# Fitting a helical minibinder to a YCII-related domain

The binder covered a largely nonpolar surface on a YCII-related domain-containing protein from Actinomycetota. This surface combined a helix face bearing methionine, phenylalanine and valine, neighboring aromatic side chains, and loops rich in proline, glycine and alanine.

Target sequence: MPTYLVTYHGNGAPPATPEAQQQAMEAFGAWVASVGDAMVDPGAPLAASKSVSSSGSSDGPTSGRIAGYTLLRAADLDAAVQLVNNHPFISRGGTLQVSEAISIGA

Starting binder sequence: MKKLMKFLYKLFDLILRKKDQGGSMREIYDEAIKLIKENAKNFTEKEKKYIIAMMHFFFMMLFDMADN

Computed backbone of the complex, before any changes:
Amino acid sequence: MPTYLVTYHGNGAPPATPEAQQQAMEAFGAWVASVGDAMVDPGAPLAASKSVSSSGSSDGPTSGRIAGYTLLRAADLDAAVQLVNNHPFISRGGTLQVSEAISIGA
Amino acid sequence: MKKLMKFLYKLFDLILRKKDQGGSMREIYDEAIKLIKENAKNFTEKEKKYIIAMMHFFFMMLFDMADN
């Protein structure tokens, strides 16, 4: 079963009240539970980055910032997309990119 | 699940308090990870994965705006 790299792009404003924080926590928890064992690696938030090319290195990404990543296992790309369709990061104004990690020799 | 939820609230309270005190993302992440490791024996592997996922998303929610 293939592995999919999910990358998180953009965000909404942070929740301003304890109530909004609680609601966000519950939504993320529900999503994690719904995905279950398909989540191979919850991933991590991403901090500072640099871009490296033949002209050297520079601070920041070559394109839009990646806020974090997650690794999922799914039967195919459409199945991986179905797993993230209701991810709470989307309703907060974010975008998820889902990419197949082609396994070679694993 | 009561033990898991109690721990999650403790973890999130630590993160929020340190952020309010002006801690950097890296400093707070290191403290959060330390707390998780100190409590790891209390949780199954599935529960530990859940805790890490929740921390990951909580950090993305709280700190992503700092890069703008």

All structures and binding effects described here were computed, not measured.

The 68-residue binder had three helices and met the target mainly through the third. Each step applied several replacements to the current lead, the best design up to that point, and they were carried forward only if predicted affinity increased. Replacements always refer to binder residues.

## Step 1

Y29K, K46E and F57K decreased predicted affinity. Binder F57 had nestled among target Y8, F28, W31, V32 and H87, while binder Y29 rested on target P45. The variant could not be placed reliably, but burying a charged lysine in that aromatic pocket was a plausible cost.

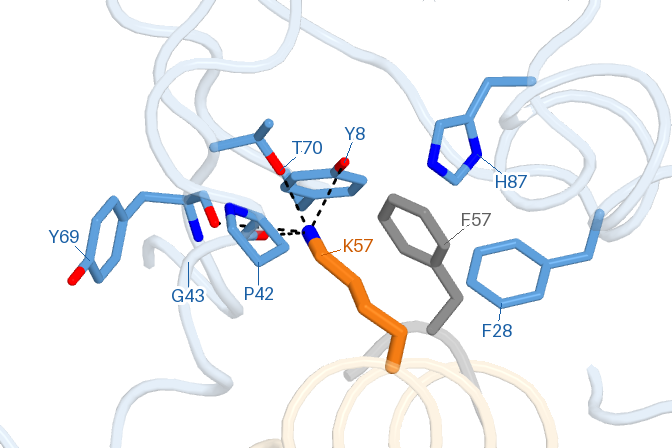
F57K near target Y8, F28 and H87, with the old side chain in gray, the new one in orange and target residues in blue. Throughout, dashed lines are the polar contacts of just the one model drawn; a bond that most other predictions lack is treated as absent in the text.

## Step 2

Predicted affinity decreased with M25L, Y50L and F57H. Binder H57 still met target Y8, F28 and H87 but lost W31 and V32. The leucines at binder positions 25 and 50 gave up target P45 and G29, respectively. Packing thinned at every changed site, so the more polar histidine ring was only one suspect.

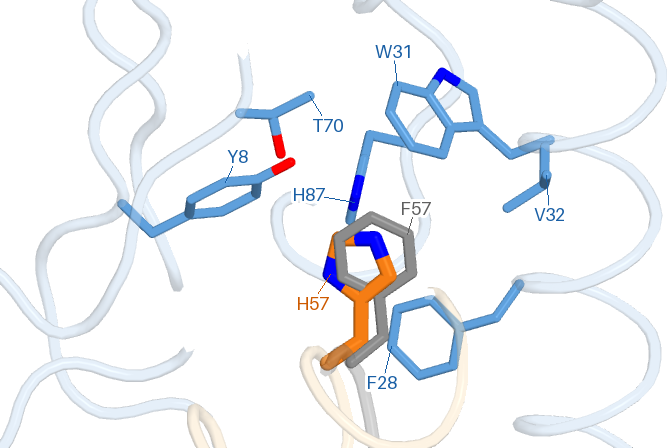
F57H among target Y8, F28, W31, V32 and H87.

## Step 3

L16P, A53Q and F57H also decreased predicted affinity, leaving no dependable model of the complex. Binder A53 had fitted against target V32, M39 and P42, where glutamine may have been too bulky. Proline could have disrupted the binder's first helix, and histidine again brought polarity to position 57.

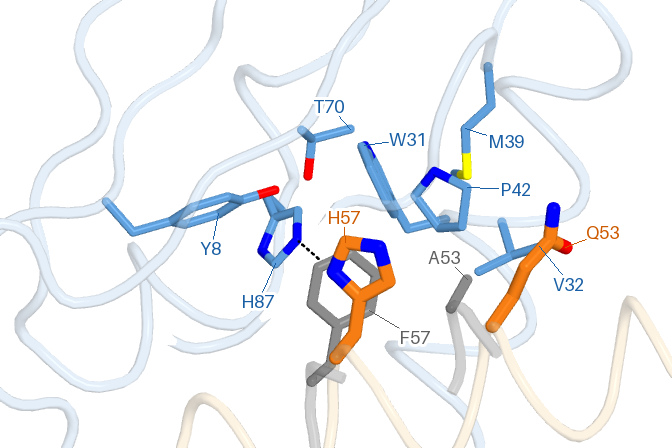
F57H and A53Q with target Y8, W31, V32, M39 and P42.

## Step 4

With A53G, M54R and M61L, predicted affinity stayed about the same. Binder G53 retained little contact, and binder R54 traded packing on target M25 and F28 for a hydrogen bond to that methionine's backbone. Binder L61 picked up target F28, perhaps offsetting these losses.

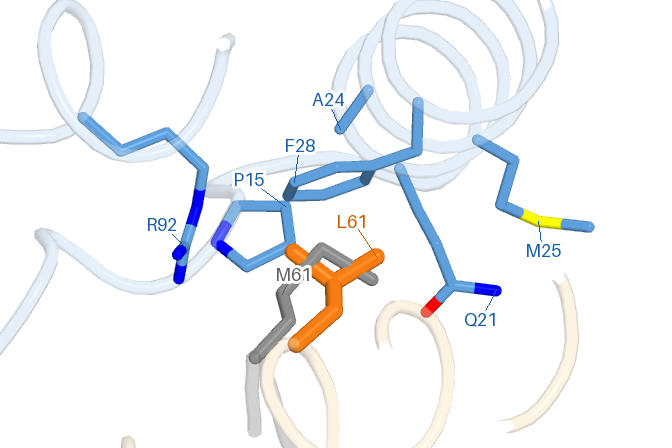
M61L beside target P15, A24, F28 and R92.

## Step 5

A decrease in predicted affinity followed Y9H, L16Y and F57W. Binder Y9 and L16 had leaned on target M25 and Q21, but the variant's binding geometry was uncertain. Tryptophan may have been too large for the aromatic pocket, although the first-helix replacements could also have contributed.

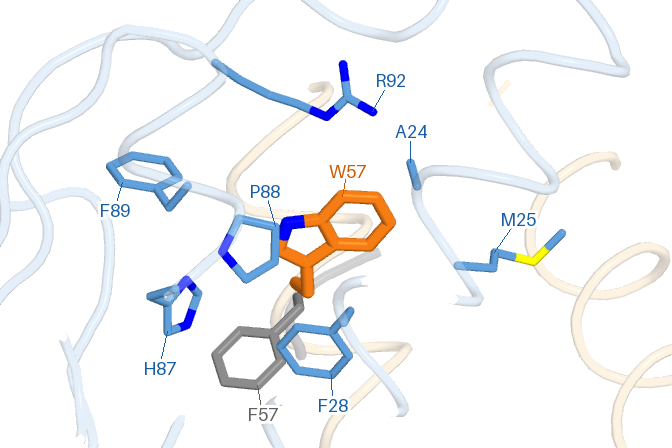
F57W near target M25, F28, H87 and F89.

## Step 6

K49I and M65L left predicted affinity essentially unchanged. Binder I49 packed against target M39 and P42, giving up the lysine's hydrogen bond to the M39 backbone. Binder L65 reached target P45 and L46 without evident benefit. The starting design remained the current lead.

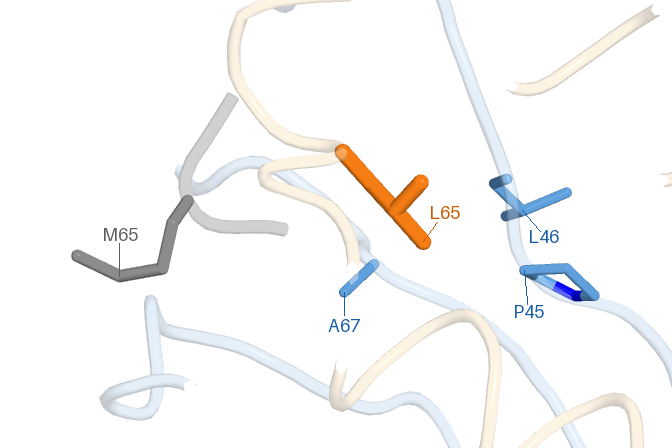
M65L near target P45, L46 and A67, with the old binder laid onto the new pose.

## Step 7

H56V, F59V and M61L increased predicted affinity and were carried forward. Binder V56 lost the histidine's hydrogen bonds to the backbone of target P42 and A44, yet still covered target G43, A44 and P45. Binder V59 stayed on target P45, and binder L61 exchanged target A24 for F28. Compact nonpolar side chains seemed to suit this surface, though no single replacement could be credited, and M61L had also appeared in the neutral step 4.

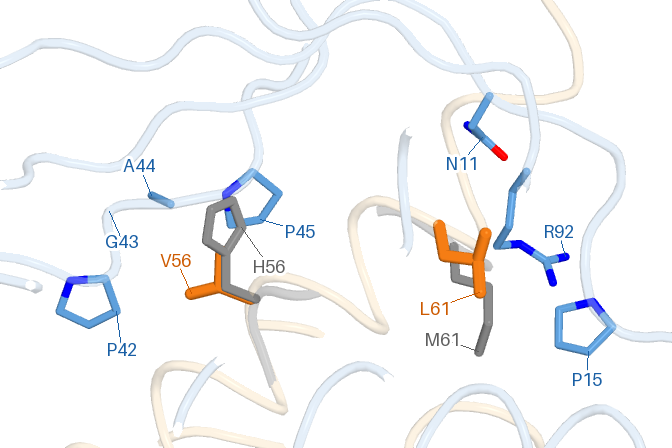
H56V and M61L with target P15, G43, A44, P45 and R92.

## Step 8

Predicted affinity increased with M5G, Y9D and M65G, giving a new current lead. Binder positions 5 and 9 let go of target M25, which binder F58 now contacted. Binder G65 lost the methionine's packing on target A13 and P14. The contacts, mostly losses, did not readily explain the gain.

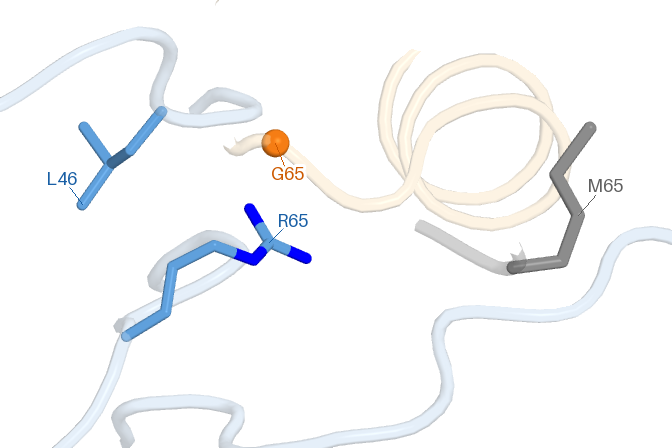
M65G near target L46 and R65, with the old binder superimposed on the new pose.

## Step 9

M60T and D67S made little difference to predicted affinity. The shorter binder T60 kept target P45 and A67 but no longer reached Y8, G68 or F89, and binder position 67 had little contact either way. A new hydrogen bond from binder D64 to the backbone of target N11 may have compensated.

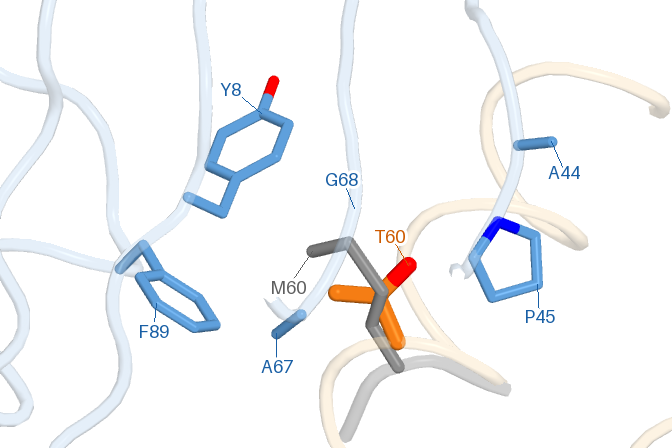
M60T with target Y8, P45, A67, G68 and F89.

## Step 10

Predicted affinity held steady after L16S, K49M and V56G. Binder M49 lay against target M39 and P42 without the lysine's hydrogen bond, while binder G56 only grazed target P45. A salt bridge appeared between binder K46 and target D37, possibly balancing the lost valine packing.

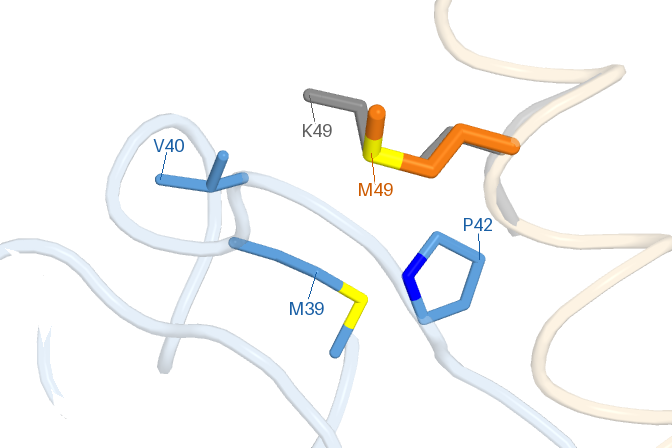
K49M beside target M39, V40 and P42.

## Step 11

L61Y and D64L produced no clear change in predicted affinity. Both new side chains reached target F89, and the backbone of binder L64 hydrogen-bonded to target R65. Meanwhile, binder K49 and I52 came away from target P42, suggesting that gains at one end of the helix were paid for at the other.

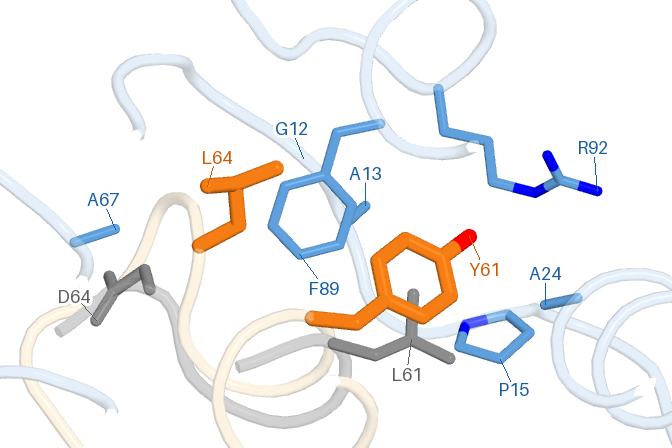
L61Y and D64L among target P15, A24, F89 and R92.

## Step 12

After K49F, L61M and N68D, predicted affinity was much as before. Binder F49 spread over target M39, V40 and P42 at the expense of a hydrogen bond. Binder M61 met the same target residues as the leucine had, namely P15, A24, F28 and R92, and binder D68 made no lasting contact. Positions 49 and 61 both appeared tolerant.

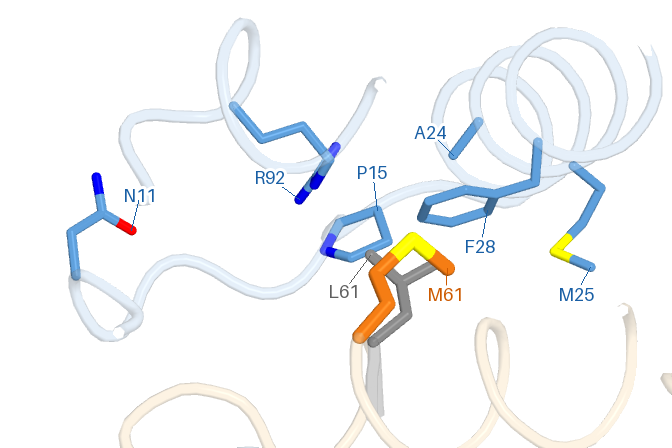
L61M facing target P15, A24, F28 and R92.

## Step 13

F12E, L16I and I52T were about neutral for predicted affinity. Binder E12 largely lost the phenylalanine's packing on target M25, binder I16 only brushed target Q21, and binder T52 preserved contact with target P42. This suggested that the first helix contributed little directly to the interface.

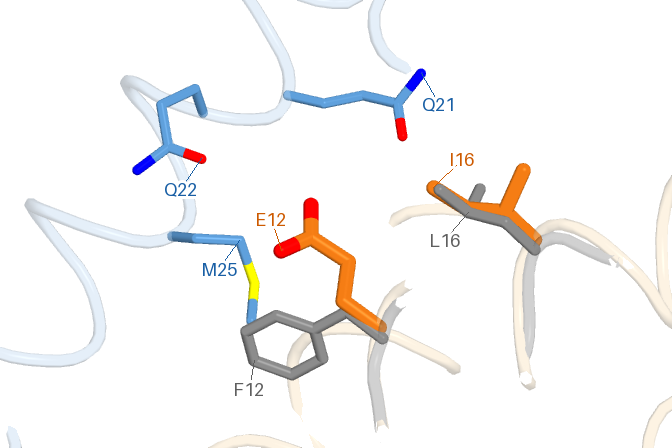
F12E and L16I near target Q21, Q22 and M25.

## Step 14

Predicted affinity barely moved with I52S, F57L and L62K. Binder L57 kept target F28 and W31, lost Y8 and V32, and gained F89. Binder K62 formed a hydrogen bond with target Q21, while binder S52 stayed on target P42. In this combination, the pocket apparently accepted a nonpolar side chain without a ring.

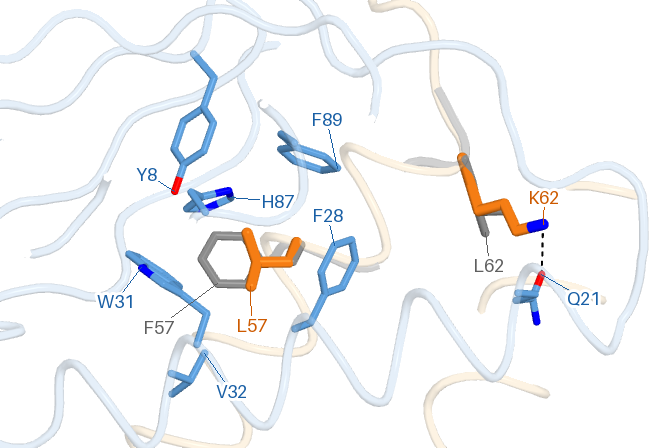
F57L and L62K with target Q21, F28, W31 and F89.

## Step 15

L16F, F58V and M60D sharply decreased predicted affinity, and no trustworthy bound arrangement emerged. Binder F58 had covered target Q21 and M25, while binder M60 extended among target Y8, P45, A67, G68 and F89. Since threonine had been tolerated at position 60, aspartate's charge was a likelier problem than its short length. Losing the ring at position 58 may also have mattered.

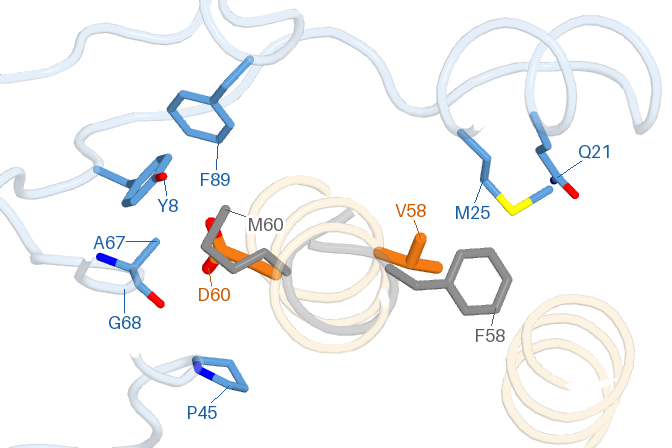
M60D and F58V with target Y8, Q21, M25, P45 and F89.

## Step 16

F57Y and D64A increased predicted affinity, displacing the lead that had stood since step 8. Binder Y57 kept target Y8 and F28 and exchanged W31 and V32 for target M25, H87 and F89. Binder A64 settled on target P14, whereas the aspartate had only skimmed target G12. Tyrosine offered a phenylalanine-sized ring with a hydroxyl able to hydrogen-bond, and alanine removed a charge beside a largely nonpolar loop. Either could have helped.

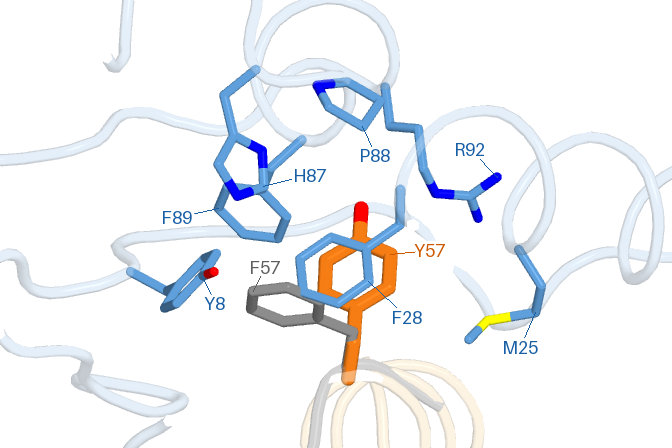
F57Y among target Y8, M25, F28, H87 and F89.

## Step 17

With L11I, M25K and D67N, predicted affinity increased, and the variant became the current lead. Binder M25 had packed along target P45, L46 and A47. The lysine kept A47 and donated a hydrogen bond to the backbone of target L46, a possible source of the gain. However, it also sat near the like-charged target R65, and D67N removed a salt bridge to that arginine. Binder I11 lay off the interface, so the contacts gave only a partial explanation.

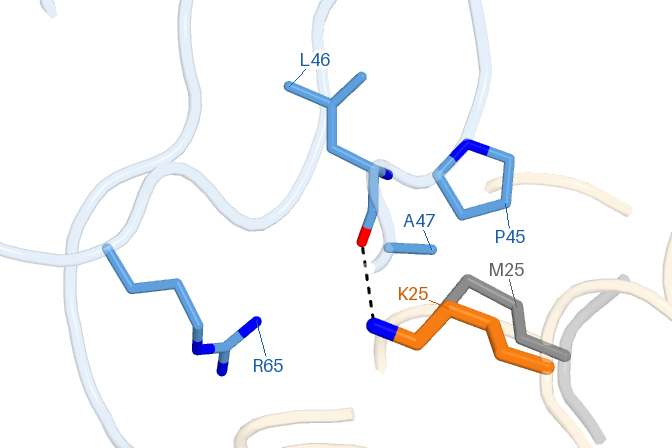
Binder M25K beside target P45, L46, A47 and R65.

## Step 18

A large decrease in predicted affinity came with L16I, F58N and L62P. Binder N58 kept target M25 but lost Q21, and binder L61 slipped off target P15. Binder P62 touched target P14, but proline lacks the backbone NH used in helical hydrogen bonding and may have distorted the third helix. As in step 15, removal of binder F58 was another candidate cause.

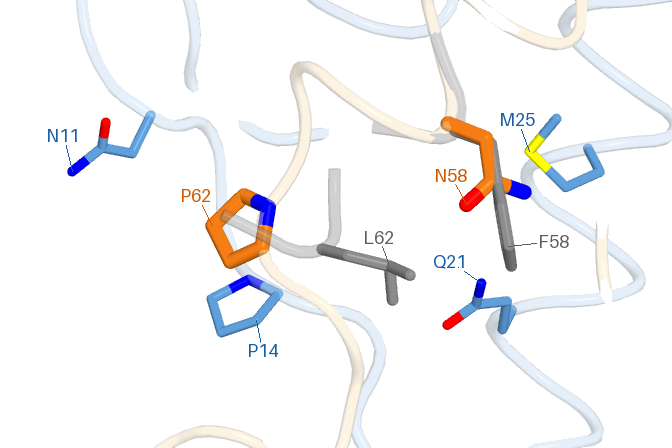
L62P and F58N near target N11, P14, Q21 and M25.

## Step 19

M1K, F7M and A66S left predicted affinity about level and were not kept. Binder positions 1 and 7 had no persistent target contact before or after. Binder position 66 hydrogen-bonded to target R65 through its backbone, which alanine and serine could both supply.

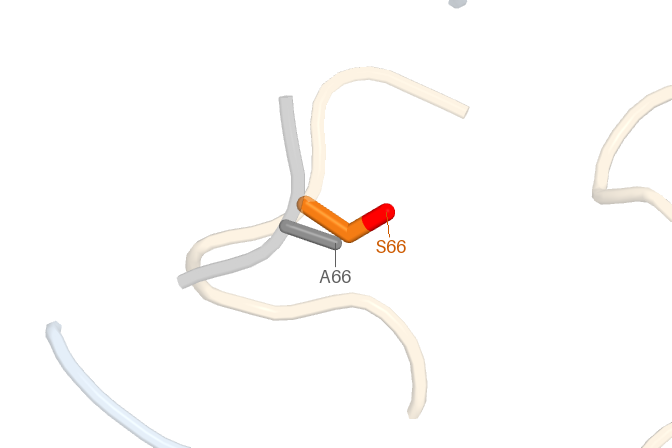
A66S, with no target residue close enough to be drawn.

## The best design

The design from step 17 was the best overall, with predicted affinity far above that of the start and a confidently modelled interface. It carried M5G, Y9D, L11I, M25K, H56V, F57Y, F59V, M61L, D64A, M65G and D67N.

Final binder sequence: MKKLGKFLDKIFDLILRKKDQGGSKREIYDEAIKLIKENAKNFTEKEKKYIIAMMVYFVMLLFAGANN

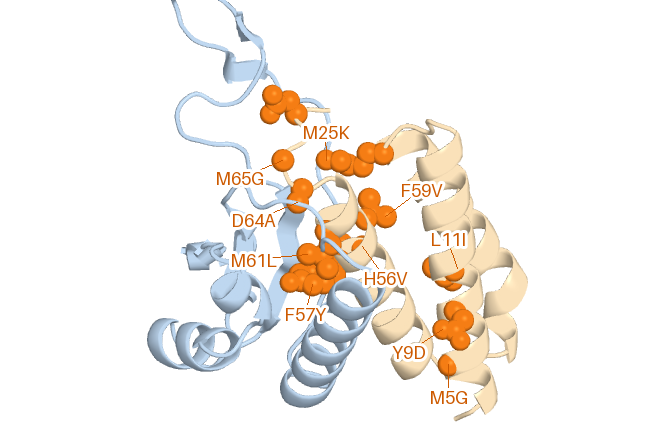
The whole final complex, with the target in pale blue, the binder in pale orange and side chains that differ from the start as orange spheres.

## What this target wanted from a binder

The predictions favored an intact third helix with a mostly nonpolar face. Because replacements always came in groups, the preferences at individual positions remained inferences.

At the center, binder position 57 did best with tyrosine, which packed among target Y8, M25, F28, H87 and F89 and, in the final model, hydrogen-bonded to the F89 backbone. Phenylalanine and leucine were workable. Binder Y50, A53, M54 and F58 covered the target helix running from Q21 to V32, and both large decreases in predicted affinity involved replacing F58. Position 60 suited an uncharged side chain against target P45 and A67, while position 61 accepted leucine, methionine or tyrosine against target P15 and R92.

Toward the edges, the predictions favored valines at binder positions 56 and 59 over target P45, small residues at 64 and 65 beside the target loop from G12 to P14, and a lysine at binder position 25 reaching the backbone of target L46. Binder positions 49 and 52 allowed considerable variety.

The predictions disfavored designs with lysine, histidine or tryptophan at binder position 57, valine or asparagine at 58, aspartate at 60, or proline within a helix.